The target was glycine cleavage system H protein from a flowering plant (Mesangiospermae): MATKLWASRAASYLRISAFHRAFATVPKDLKYTESHEWVKVDGNSATIGITDHAQKHLGDVVYVEFPEVGSSVEQFDSFGAVESVKASSDINSPVSGKVVEFNEELNNGPALINANCYEQGWILKVEMNKPDEVKALMDPDQYTKFCDEEDAKH

The starting design was a minibinder of 66 residues: SEARGRRLVEEFRKTLISMLNRMRALKRMLLASSSEGEKAEIIRAMNKLKAERELVKIYYRREIAQ

The predicted pose of the binder on its target:
């Protein structure tokens, strides 16, 4: 059992050198805002970040401002900010609820947002008090179309 | 020059992170304070730090764009 699992992990490491470039696709398990935030819902828990589209337009992220744990956020209202080498952007909450955690790794490594915005680059965790608000958010296909239309106007 | 630009970006990042840490310290002092006079002074310091942060952004973005 352990020998087979170990060999499988070794084979995985050997394949890493043959890179398969990840395409900038919109994850299928998330919901999205028009201000380019994503949310992952698990029960009444919501994890929030900014999209690949947003981080590309911002450039190198140097700083993230967080709300206090225990404070409340409201749907579509700003709870914090992302600062880059060229711009500032407010971060708007996709959902209403109580702040339970912020990603402390972004204090020393804000570039995680550029490198891995949908996973390690998450920003905030909220316990939702109005879970039906998720219905007002865009699904992946709607968000993809929204981004294409927004980009075409430039 | 390219070397100047890279130095400015790093200085900008370090300065903003330092200001974040200072703001967090002020927020902790505010939470721990029981004196209205002390709270008012801490809030004033936080507001001054916010104003300084805006000037830092203006300065570095201007310098980096050159």
């Amino acid at each position: 059992m352990a020998t087979k699992l170990w060999a499988s992990r070794a084979a995985s490491y050997l394949r890493i050198s043959a890179f398969h470039r990840a395409f900038a696709t919109v994850p299928k398990d998330l919901k999205y805002t028009e201000s380019h935030e994503w949310v992952k819902v698990d029960g009444n828990s919501a994890t929030i970040g900014i999209t690949d589209h947003a981080q590309k337009h911002l450039g190198d992220v140097v700083y993230v401002e967080f709300p206090e744990v225990g404070s409340s956020v409201e749907q579509f209202d700003s709870f914090g900010a992302v600062e880059s080498v060229k711009a500032s952007s407010d971060i708007n909450s996709p959902v209403s609820g109580k702040v339970v955690e912020f990603n402390e790794e972004l204090n020393n490594g804000p570039a995680l947002i550029n490198a891995n915005c949908y996973e390690q680059g998450w920003i905030l965790k909220v316990e939702m008090n109005k879970p039906d608000e998720v219905k007002a958010l865009m699904d992946p296909d709607q968000y993809t179309k929204f981004c294409d239309e927004e980009d075409a106007k430039h | 020059s390219e070397a100047r630009g890279r130095r400015l970006v790093e200085e900008f990042r370090k300065t903003l992170i330092s200001m974040l840490n200072r703001m967090r310290a002020l927020k902790r002092m505010l939470l721990a304070s029981s004196s209205e006079g002390e709270k008012a002074e801490i809030i004033r310091a936080m507001n001054k730090l916010k104003a300084e942060r805006e000037l830092v952004k203006i300065y570095y973005r201007r310098e980096i764009a050159q």

The binder laid two helices across a site of mixed chemistry. Target Val62, Tyr63 and Val85 offered nonpolar surface, Asp60, Glu65, Glu68 and Glu83 carried negative charge, and a target helix contributed Asn107 and Pro110. All structures and binding effects described here came from computation rather than experiment. Each variant was made from, and compared with, the best one so far, called the working design.

## Design 1: positions 12 and 20

Binder Phe12, which rested against target Val85, was changed to Trp, and Leu20, which lay on target Tyr63, to Tyr. The design scored level with the start and was set aside. The variant could not be placed reliably on the target, so the contacts of the larger rings were unknown.

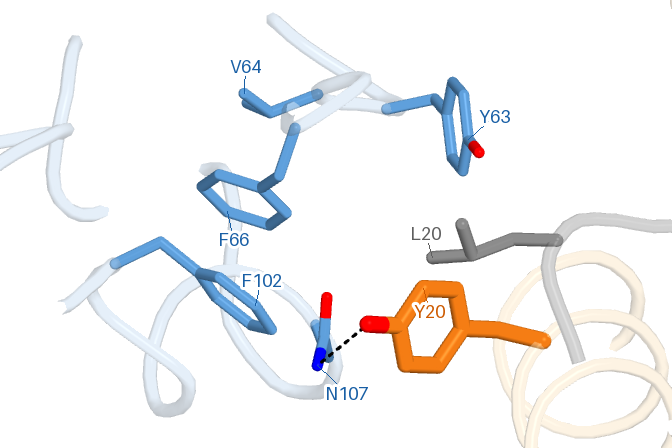
Binder Leu20 to Tyr is shown near target Tyr63, Phe66 and Asn107, with the old side chain gray, the new one orange and target residues blue. Throughout, dashed lines are the polar contacts of just the one model drawn; the text counts only contacts that most of the models share.

## Design 2: positions 9 and 61

The binder mutations were Val9 to Arg and Arg61 to Glu. Val9 had touched target Val85. Arg61 had formed a salt bridge with target Glu83, lain along Val85, Lys86 and Ala87, and hydrogen-bonded to Ser88 and the backbone of Ser84 and Ala87.

Predicted binding was weaker, and the binder's placement was uncertain. A carboxylate at position 61 would probably repel target Glu83 and could not donate arginine's hydrogen bonds, although either mutation could have caused the loss.

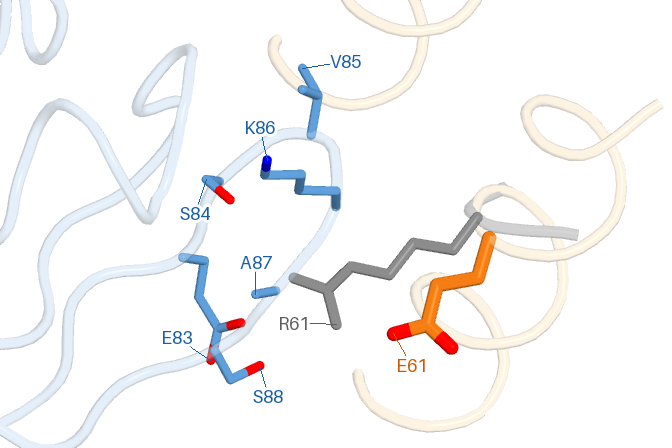
Binder Arg61 to Glu is overlaid on the earlier design's pose beside target Glu83 through Ser88.

## Design 3: positions 20 and 24

This design combined binder Leu20 to Ile with Arg24 to Tyr. The leucine had contacted target Tyr63, and the arginine had hydrogen-bonded to target Asn107. Predicted binding hardly moved, so the start was retained. No dependable pose emerged, but the result suggested that neither original side chain was essential.

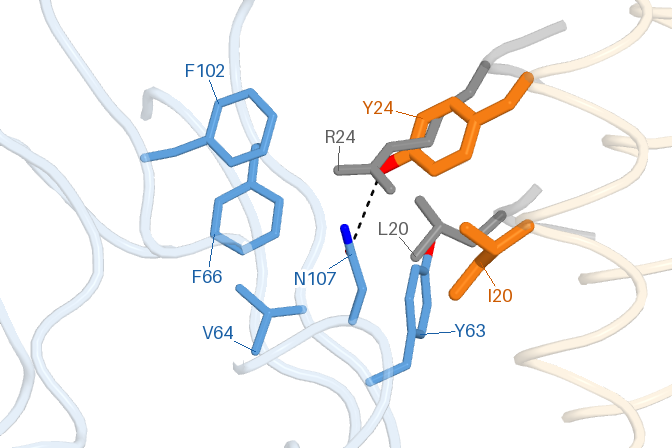
Binder Leu20 to Ile and Arg24 to Tyr appear with target Tyr63, Phe66, Phe102 and Asn107.

## Design 4: positions 16 and 57

Binder Leu16, seated against target Val62 and Tyr63, became Gln, while Lys57, salt-bridged to target Glu83, became Tyr. The variant scored below the working design. Its contacts could not be assigned with confidence. A polar amide on a nonpolar patch and the removal of a charge pair were both plausible costs.

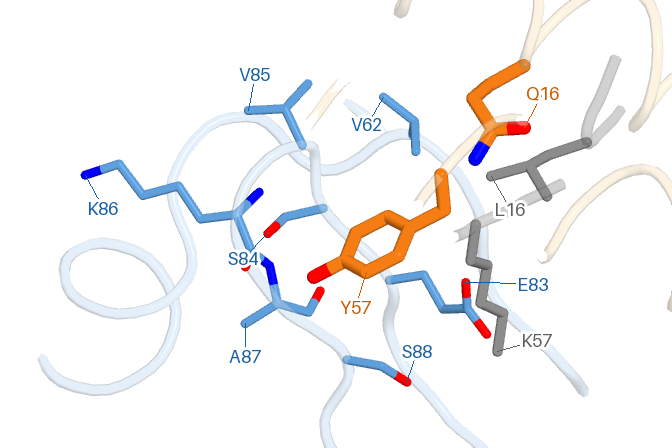
Binder Lys57 to Tyr and Leu16 to Gln are drawn with target Val62 and Glu83 through Ser88.

## Design 5: positions 17 and 61

Ile17 to Val shortened a binder residue that only grazed target Asn107, and Arg61 to Thr replaced the one spanning target Glu83 to Ser88. The pair was predicted to diminish binding. No pose was trustworthy, but threonine, short and uncharged, seemed unlikely to reproduce the arginine's network.

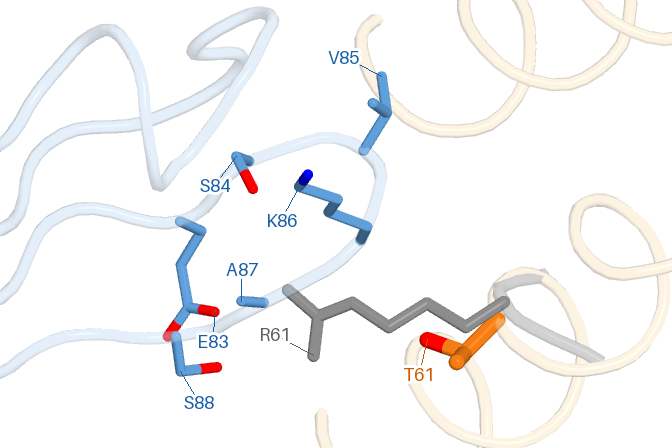
Binder Arg61 to Thr is superimposed on the earlier design's pose, next to target Glu83 through Ser88.

## Design 6: positions 13 and 53

Binder Arg13, which leaned on target Val62 and Pro110, was changed to Ser. Binder Arg53, with a hydrogen bond to target Tyr63 and a salt bridge to Glu65, was changed to Met.

The design scored about the same as the start and was not kept. Ser13 touched target Val62 and hydrogen-bonded to its backbone, and binder Ile64 reached target Val85, but Met53 found no stable partner. Gains and losses may have cancelled.

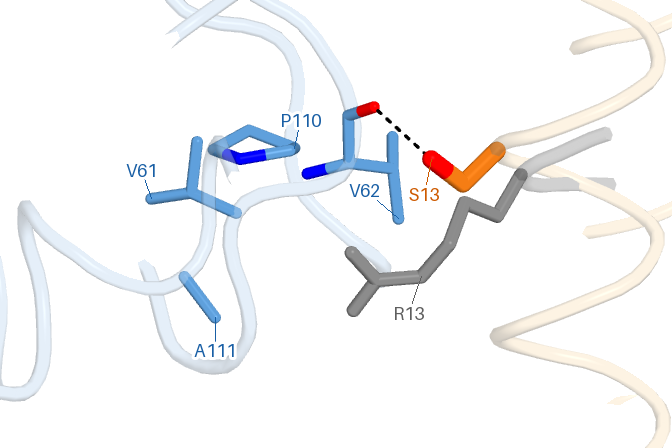
Binder Arg13 to Ser is shown with target Val61, Val62, Pro110 and Ala111.

## Design 7: positions 5 and 31

Gly5 to Tyr and Leu31 to Lys altered two residues of the binder's first helix that had no persistent contact with the target. Predicted binding was far stronger, and this became the working design.

Tyr5 lay against target Asp60 and hydrogen-bonded to it, while Lys31 remained unengaged. Binder Arg13 gained a hydrogen bond to the backbone of target Val61, and binder Ile64 met target Val85. The tyrosine, offering a ring and a hydroxyl where glycine had no side chain, was the likelier contributor, though it was not tested alone.

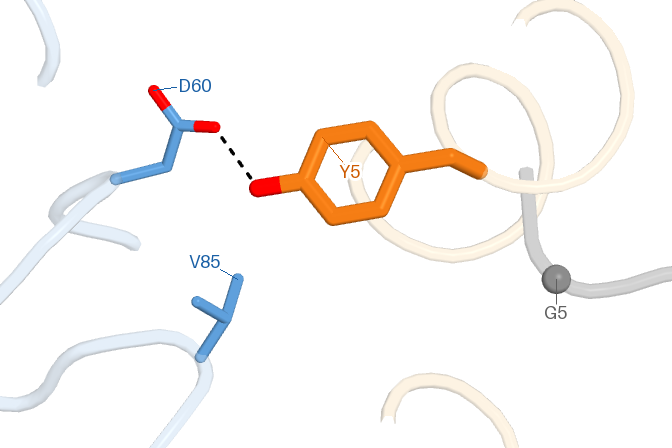
Binder Gly5 to Tyr appears beside target Asp60 and Val85.

## Design 8: positions 5 and 12

Binder Tyr5, the partner of target Asp60, became Arg, and Phe12, now resting on target Val62, became Tyr. The modelled interface deteriorated sharply.

Arg5 formed a salt bridge with target Asp60, Tyr12 touched target Val62 and Val85, and binder Arg61 lost its packing against target Lys86. These contacts did not readily explain so large a drop. Perhaps a flexible charged chain could not replace the ring at position 5, or the added hydroxyl at position 12 was costly to bury.

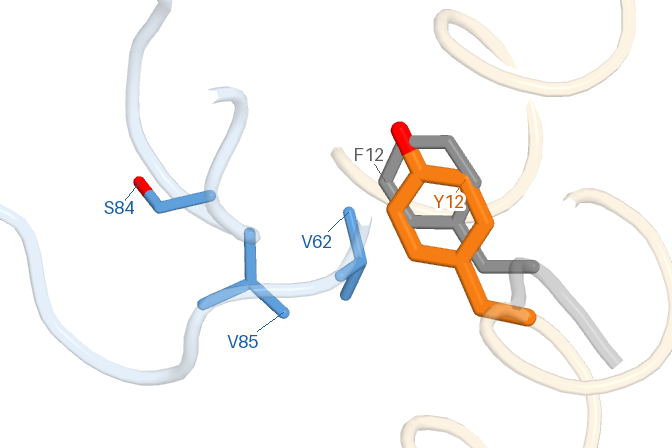
Binder Phe12 to Tyr is drawn with target Val62, Ser84 and Val85.

## Design 9: positions 5 and 61

Tyr5 to Val and Arg61 to Tyr replaced the binder residues that held target Asp60 and the Glu83 to Ser88 segment, respectively. The design scored far below the working design and had no well-defined pose. Valine's side chain cannot hydrogen-bond and tyrosine lacks a positive charge, so both attachments may have suffered.

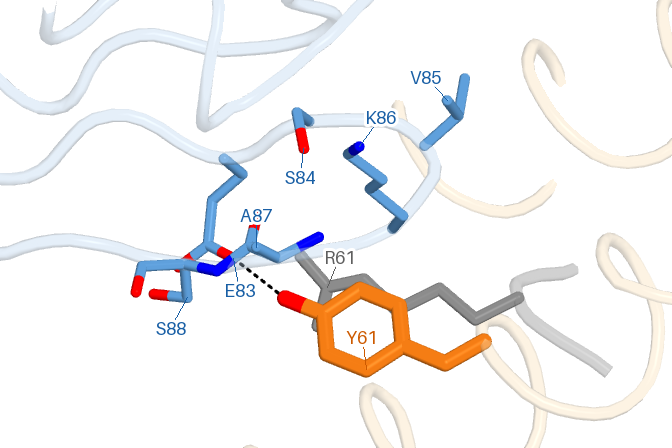
Binder Arg61 to Tyr is shown alongside target Glu83 through Ser88.

## Design 10: positions 16 and 20

The binder received Leu16 to Tyr and Leu20 to Trp. Both leucines had touched target Tyr63, and Leu16 also met target Val62. Predicted binding was essentially unchanged, and neither mutation was kept.

Tyr16 preserved its contacts, and Trp20 added packing and a hydrogen bond with target Asn107. However, target Glu83 lost its salt bridge to binder Arg61 and its packing with binder Lys57, possibly offsetting the gain.

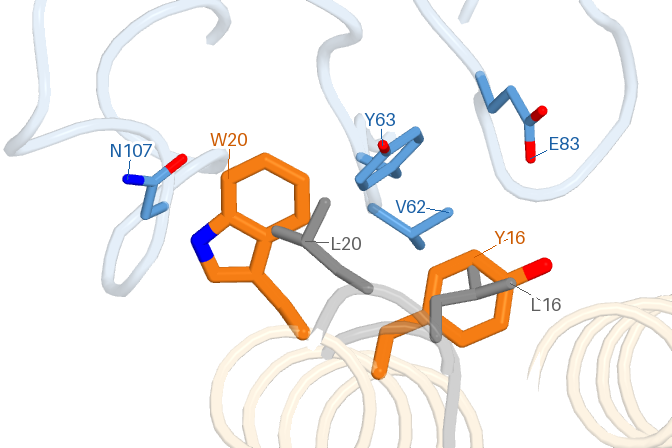
Binder Leu20 to Trp and Leu16 to Tyr appear with target Val62, Tyr63, Glu83 and Asn107.

## Design 11: positions 12 and 13

Binder Phe12 to Met was paired with Arg13 to Ser. Both old residues had contacted target Val62, and Arg13 had hydrogen-bonded to the backbone of target Val61. The variant was predicted to bind better and became the working design.

Both new residues lay against target Val62, with Ser13 hydrogen-bonded to its backbone. The binder shifted, bringing its Ile17 onto target Asn107 and Pro110, though its Arg61 released target Ser88. Smaller side chains may have let the helix settle more favorably. Ser13 had brought no net gain in design 6, so any benefit from it probably depended on context.

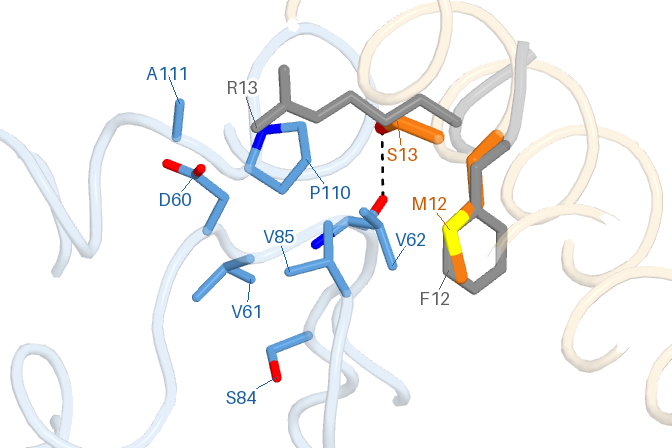
Binder Arg13 to Ser and Phe12 to Met are shown among target Val61, Val62, Val85 and Pro110.

## Design 12: positions 5 and 24

Binder Tyr5, still on target Asp60, was changed to Asn, and Arg24, which only skimmed target Phe66, Phe102 and Asn107, to Tyr. Predicted binding weakened.

In a shifted pose, Tyr24 hydrogen-bonded to the backbone of target Phe66 and binder Lys31 paired with target Glu68, but Asn5 made no lasting contact. Asparagine was probably too short to hold target Asp60.

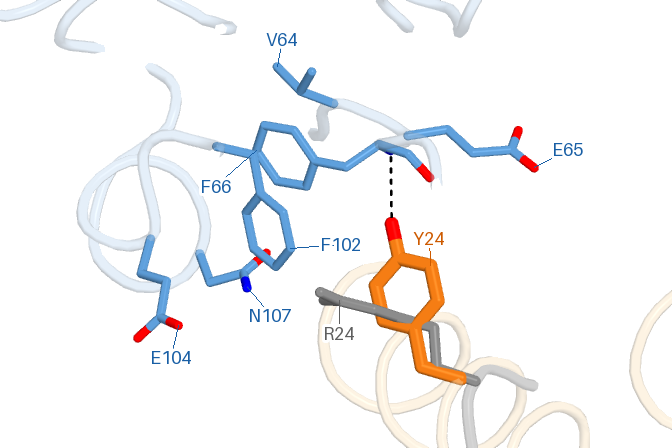
Binder Arg24 to Tyr is drawn near target Phe66, Phe102 and Asn107.

## Design 13: positions 20 and 53

Leu20 to Gly removed a binder side chain that now rested on target Glu65, and Arg53 to Met replaced one left only brushing target Tyr63 and Glu65. The modelled interface improved, and both mutations were carried forward.

The pose moved again. Met53 settled against target Tyr63, which Gly20 scarcely reached and binder Lys57 no longer contacted, and binder Arg61 regained its hydrogen bond to target Ser88. Methionine suits an aromatic surface, and removing the leucine may have allowed a fit unavailable to Met53 in design 6.

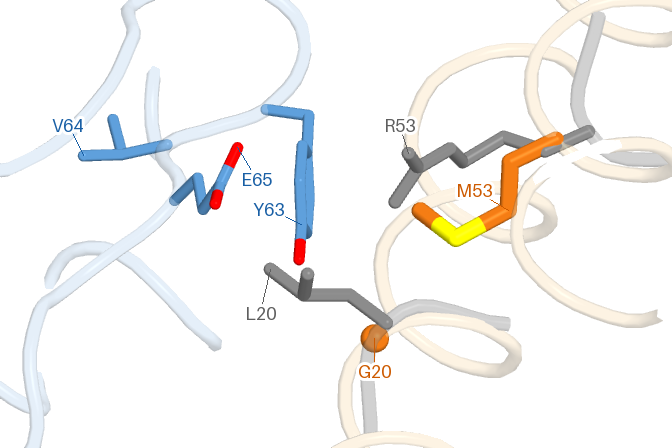
Binder Leu20 to Gly and Arg53 to Met appear beside target Tyr63, Val64 and Glu65.

## Design 14: positions 12 and 17

Binder Met12, on target Val62, and binder Ile17, on target Asn107 and Pro110, were each changed to Phe. The variant scored on a par with the working design and was not adopted. Phe12 held target Val62, while Phe17 kept only target Asn107. Both positions appeared to tolerate a larger hydrophobic group.

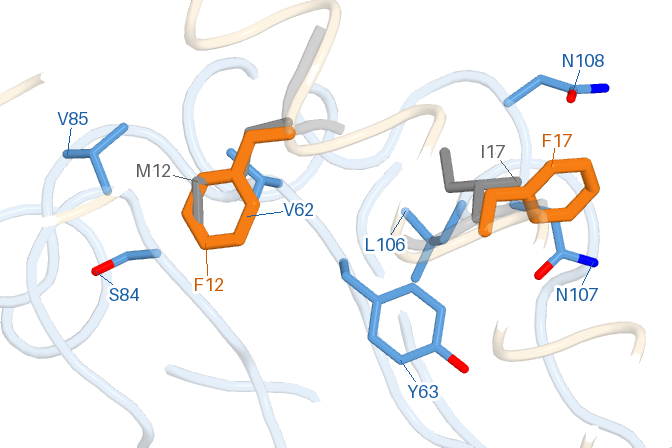
Binder Ile17 to Phe and Met12 to Phe are shown with target Val62, Tyr63, Val85 and Asn107.

## Design 15: positions 17 and 27

The binder mutations were Ile17 to Leu, at the contact with target Asn107 and Pro110, and Lys27 to His, at the contact with target Glu68. Predicted binding stayed much the same, and the working design stood. Leu17 retained target Asn107, and His27 only just reached target Glu68, suggesting that the lysine's packing contributed little.

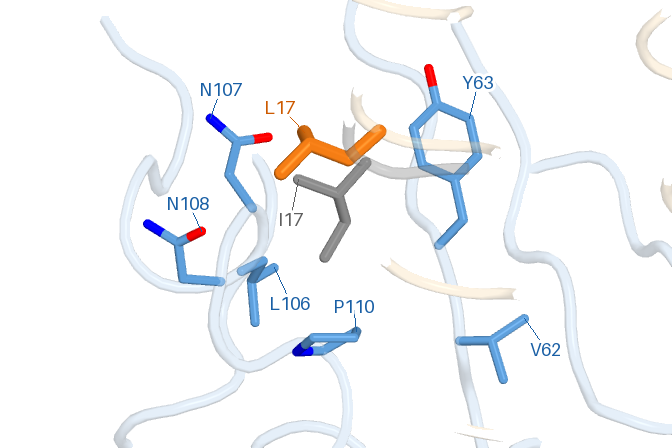
Binder Ile17 to Leu is drawn with target Leu106, Asn107, Asn108 and Pro110.

## Design 16: positions 12 and 37

Binder Met12, against target Val62, became Phe, and Gly37, which had no regular target partner, became Lys. The modelled interface neither improved nor deteriorated appreciably, so the mutations were dropped. Phe12 touched target Val62, and Lys37 stayed free. This further tolerance of Phe12 hinted that the gain in design 11 owed more to Ser13 than to Met12.

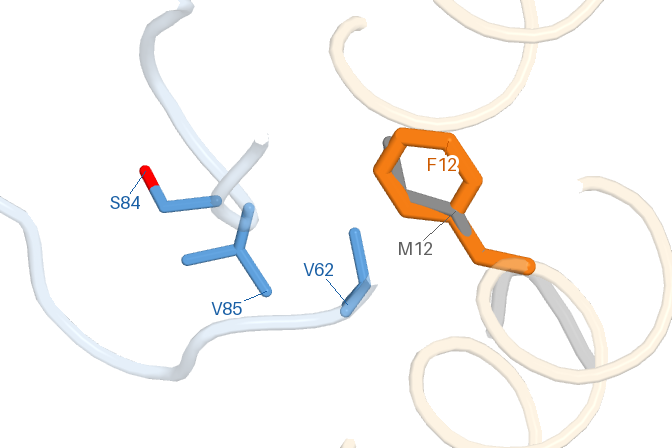
Binder Met12 to Phe appears next to target Val62, Ser84 and Val85.

## Design 17: positions 5 and 16

Tyr5 to Phe removed the hydroxyl from the binder residue bonded to target Asp60, and Leu16 to Phe enlarged the one lying on target Tyr63. The design was predicted to bind far worse.

Phe5 made only glancing contact with target Asp60. Phe16 touched target Val62 and Tyr63, but binder Ser13 lost its hydrogen bond to the target backbone. The missing hydroxyl was a likely cause, since a ring at position 16 had been tolerated in design 10, although crowding in the newer pose could not be excluded.

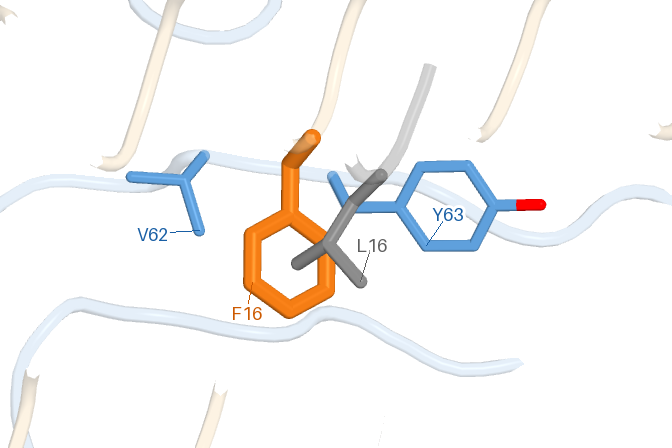
Binder Leu16 to Phe is shown with target Val62 and Tyr63.

## Design 18: positions 61 and 64

Binder Arg61, engaged from target Glu83 to Ser88, was changed to Met, and binder Ile64, on target Val85, to Thr. Predicted binding was much weaker.

Met61 still lay along target Val85, Lys86 and Ala87 but formed no salt bridge or hydrogen bonds, and Thr64 nearly lost touch with target Val85. Packing alone seemed insufficient at position 61, though the threonine may have shared the blame.

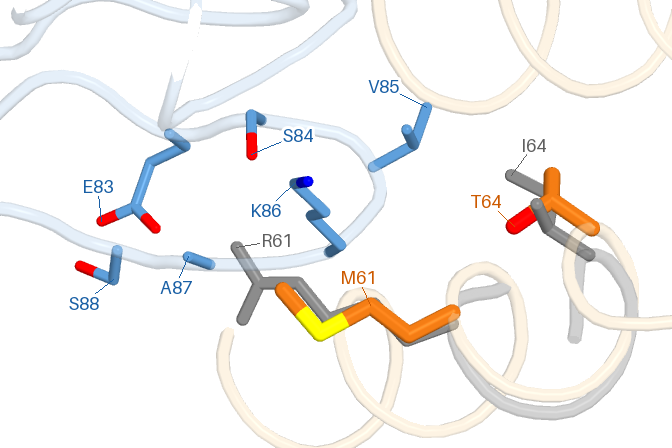
Binder Arg61 to Met and Ile64 to Thr are drawn beside target Glu83 through Ser88.

## Design 19: positions 6 and 17

Binder Arg6, which had no consistent target contact, and binder Ile17, on target Asn107 and Pro110, were each changed to Val. The variant scored below the working design.

Val6 remained unengaged, and Val17 kept only target Asn107. Leu and Phe had also given up target Pro110 without penalty, so the contacts did not explain the decline. Valine's small size, its modest helix propensity or the lost positive charge might have mattered.

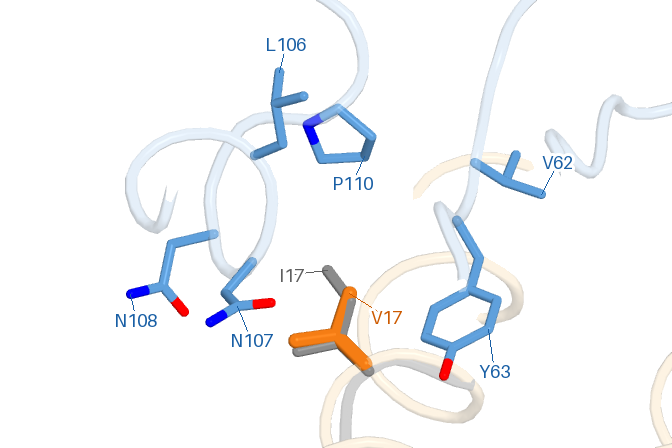
Binder Ile17 to Val appears with target Leu106, Asn107, Asn108 and Pro110.

## The resulting interface

Design 13 ranked best in the series and scored far above the start: SEARYRRLVEEMSKTLISMGNRMRALKRMLKASSSEGEKAEIIRAMNKLKAEMELVKIYYRREIAQ

It carried Gly5 to Tyr, Phe12 to Met, Arg13 to Ser, Leu20 to Gly, Leu31 to Lys and Arg53 to Met.

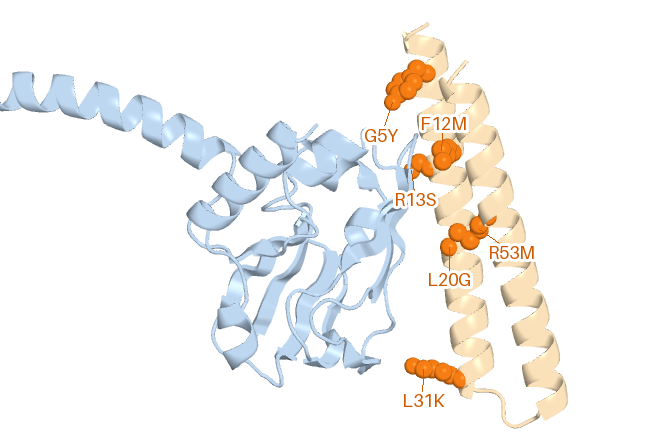
The whole final complex is shown with the target pale blue, the binder pale orange and the side chains that differ from the start as orange spheres.

Because mutations came in pairs, the preferences of single positions remained inferences. The predictions most clearly favored two polar anchors on the binder: tyrosine at position 5, presenting a ring and a hydroxyl to target Asp60, and arginine at position 61, pairing with target Glu83 and hydrogen-bonding along the adjoining segment. Every design that replaced either scored lower.

Around these anchors, the favored binder covered target Val85 with Val9 and Ile64, target Val62 with Met or Phe at position 12, and target Tyr63 with Leu16 and Met53, accompanied by glycine at position 20. A small hydrogen-bonding serine at position 13 reached the target backbone, and Ile, Leu or Phe at position 17 suited the surface at target Asn107. Binder Lys57 and Lys31 complemented target Glu83 and Glu68, respectively.

Extra aromatic bulk at binder positions 12, 16 and 20 brought no predicted advantage, and designs with Val17, or with Gln16 and Tyr57 together, fared worse. Above all, the predictions argued against substitutes that kept only part of an anchor's chemistry, such as tyrosine's ring without its hydroxyl or arginine's length without its charged, hydrogen-bonding tip.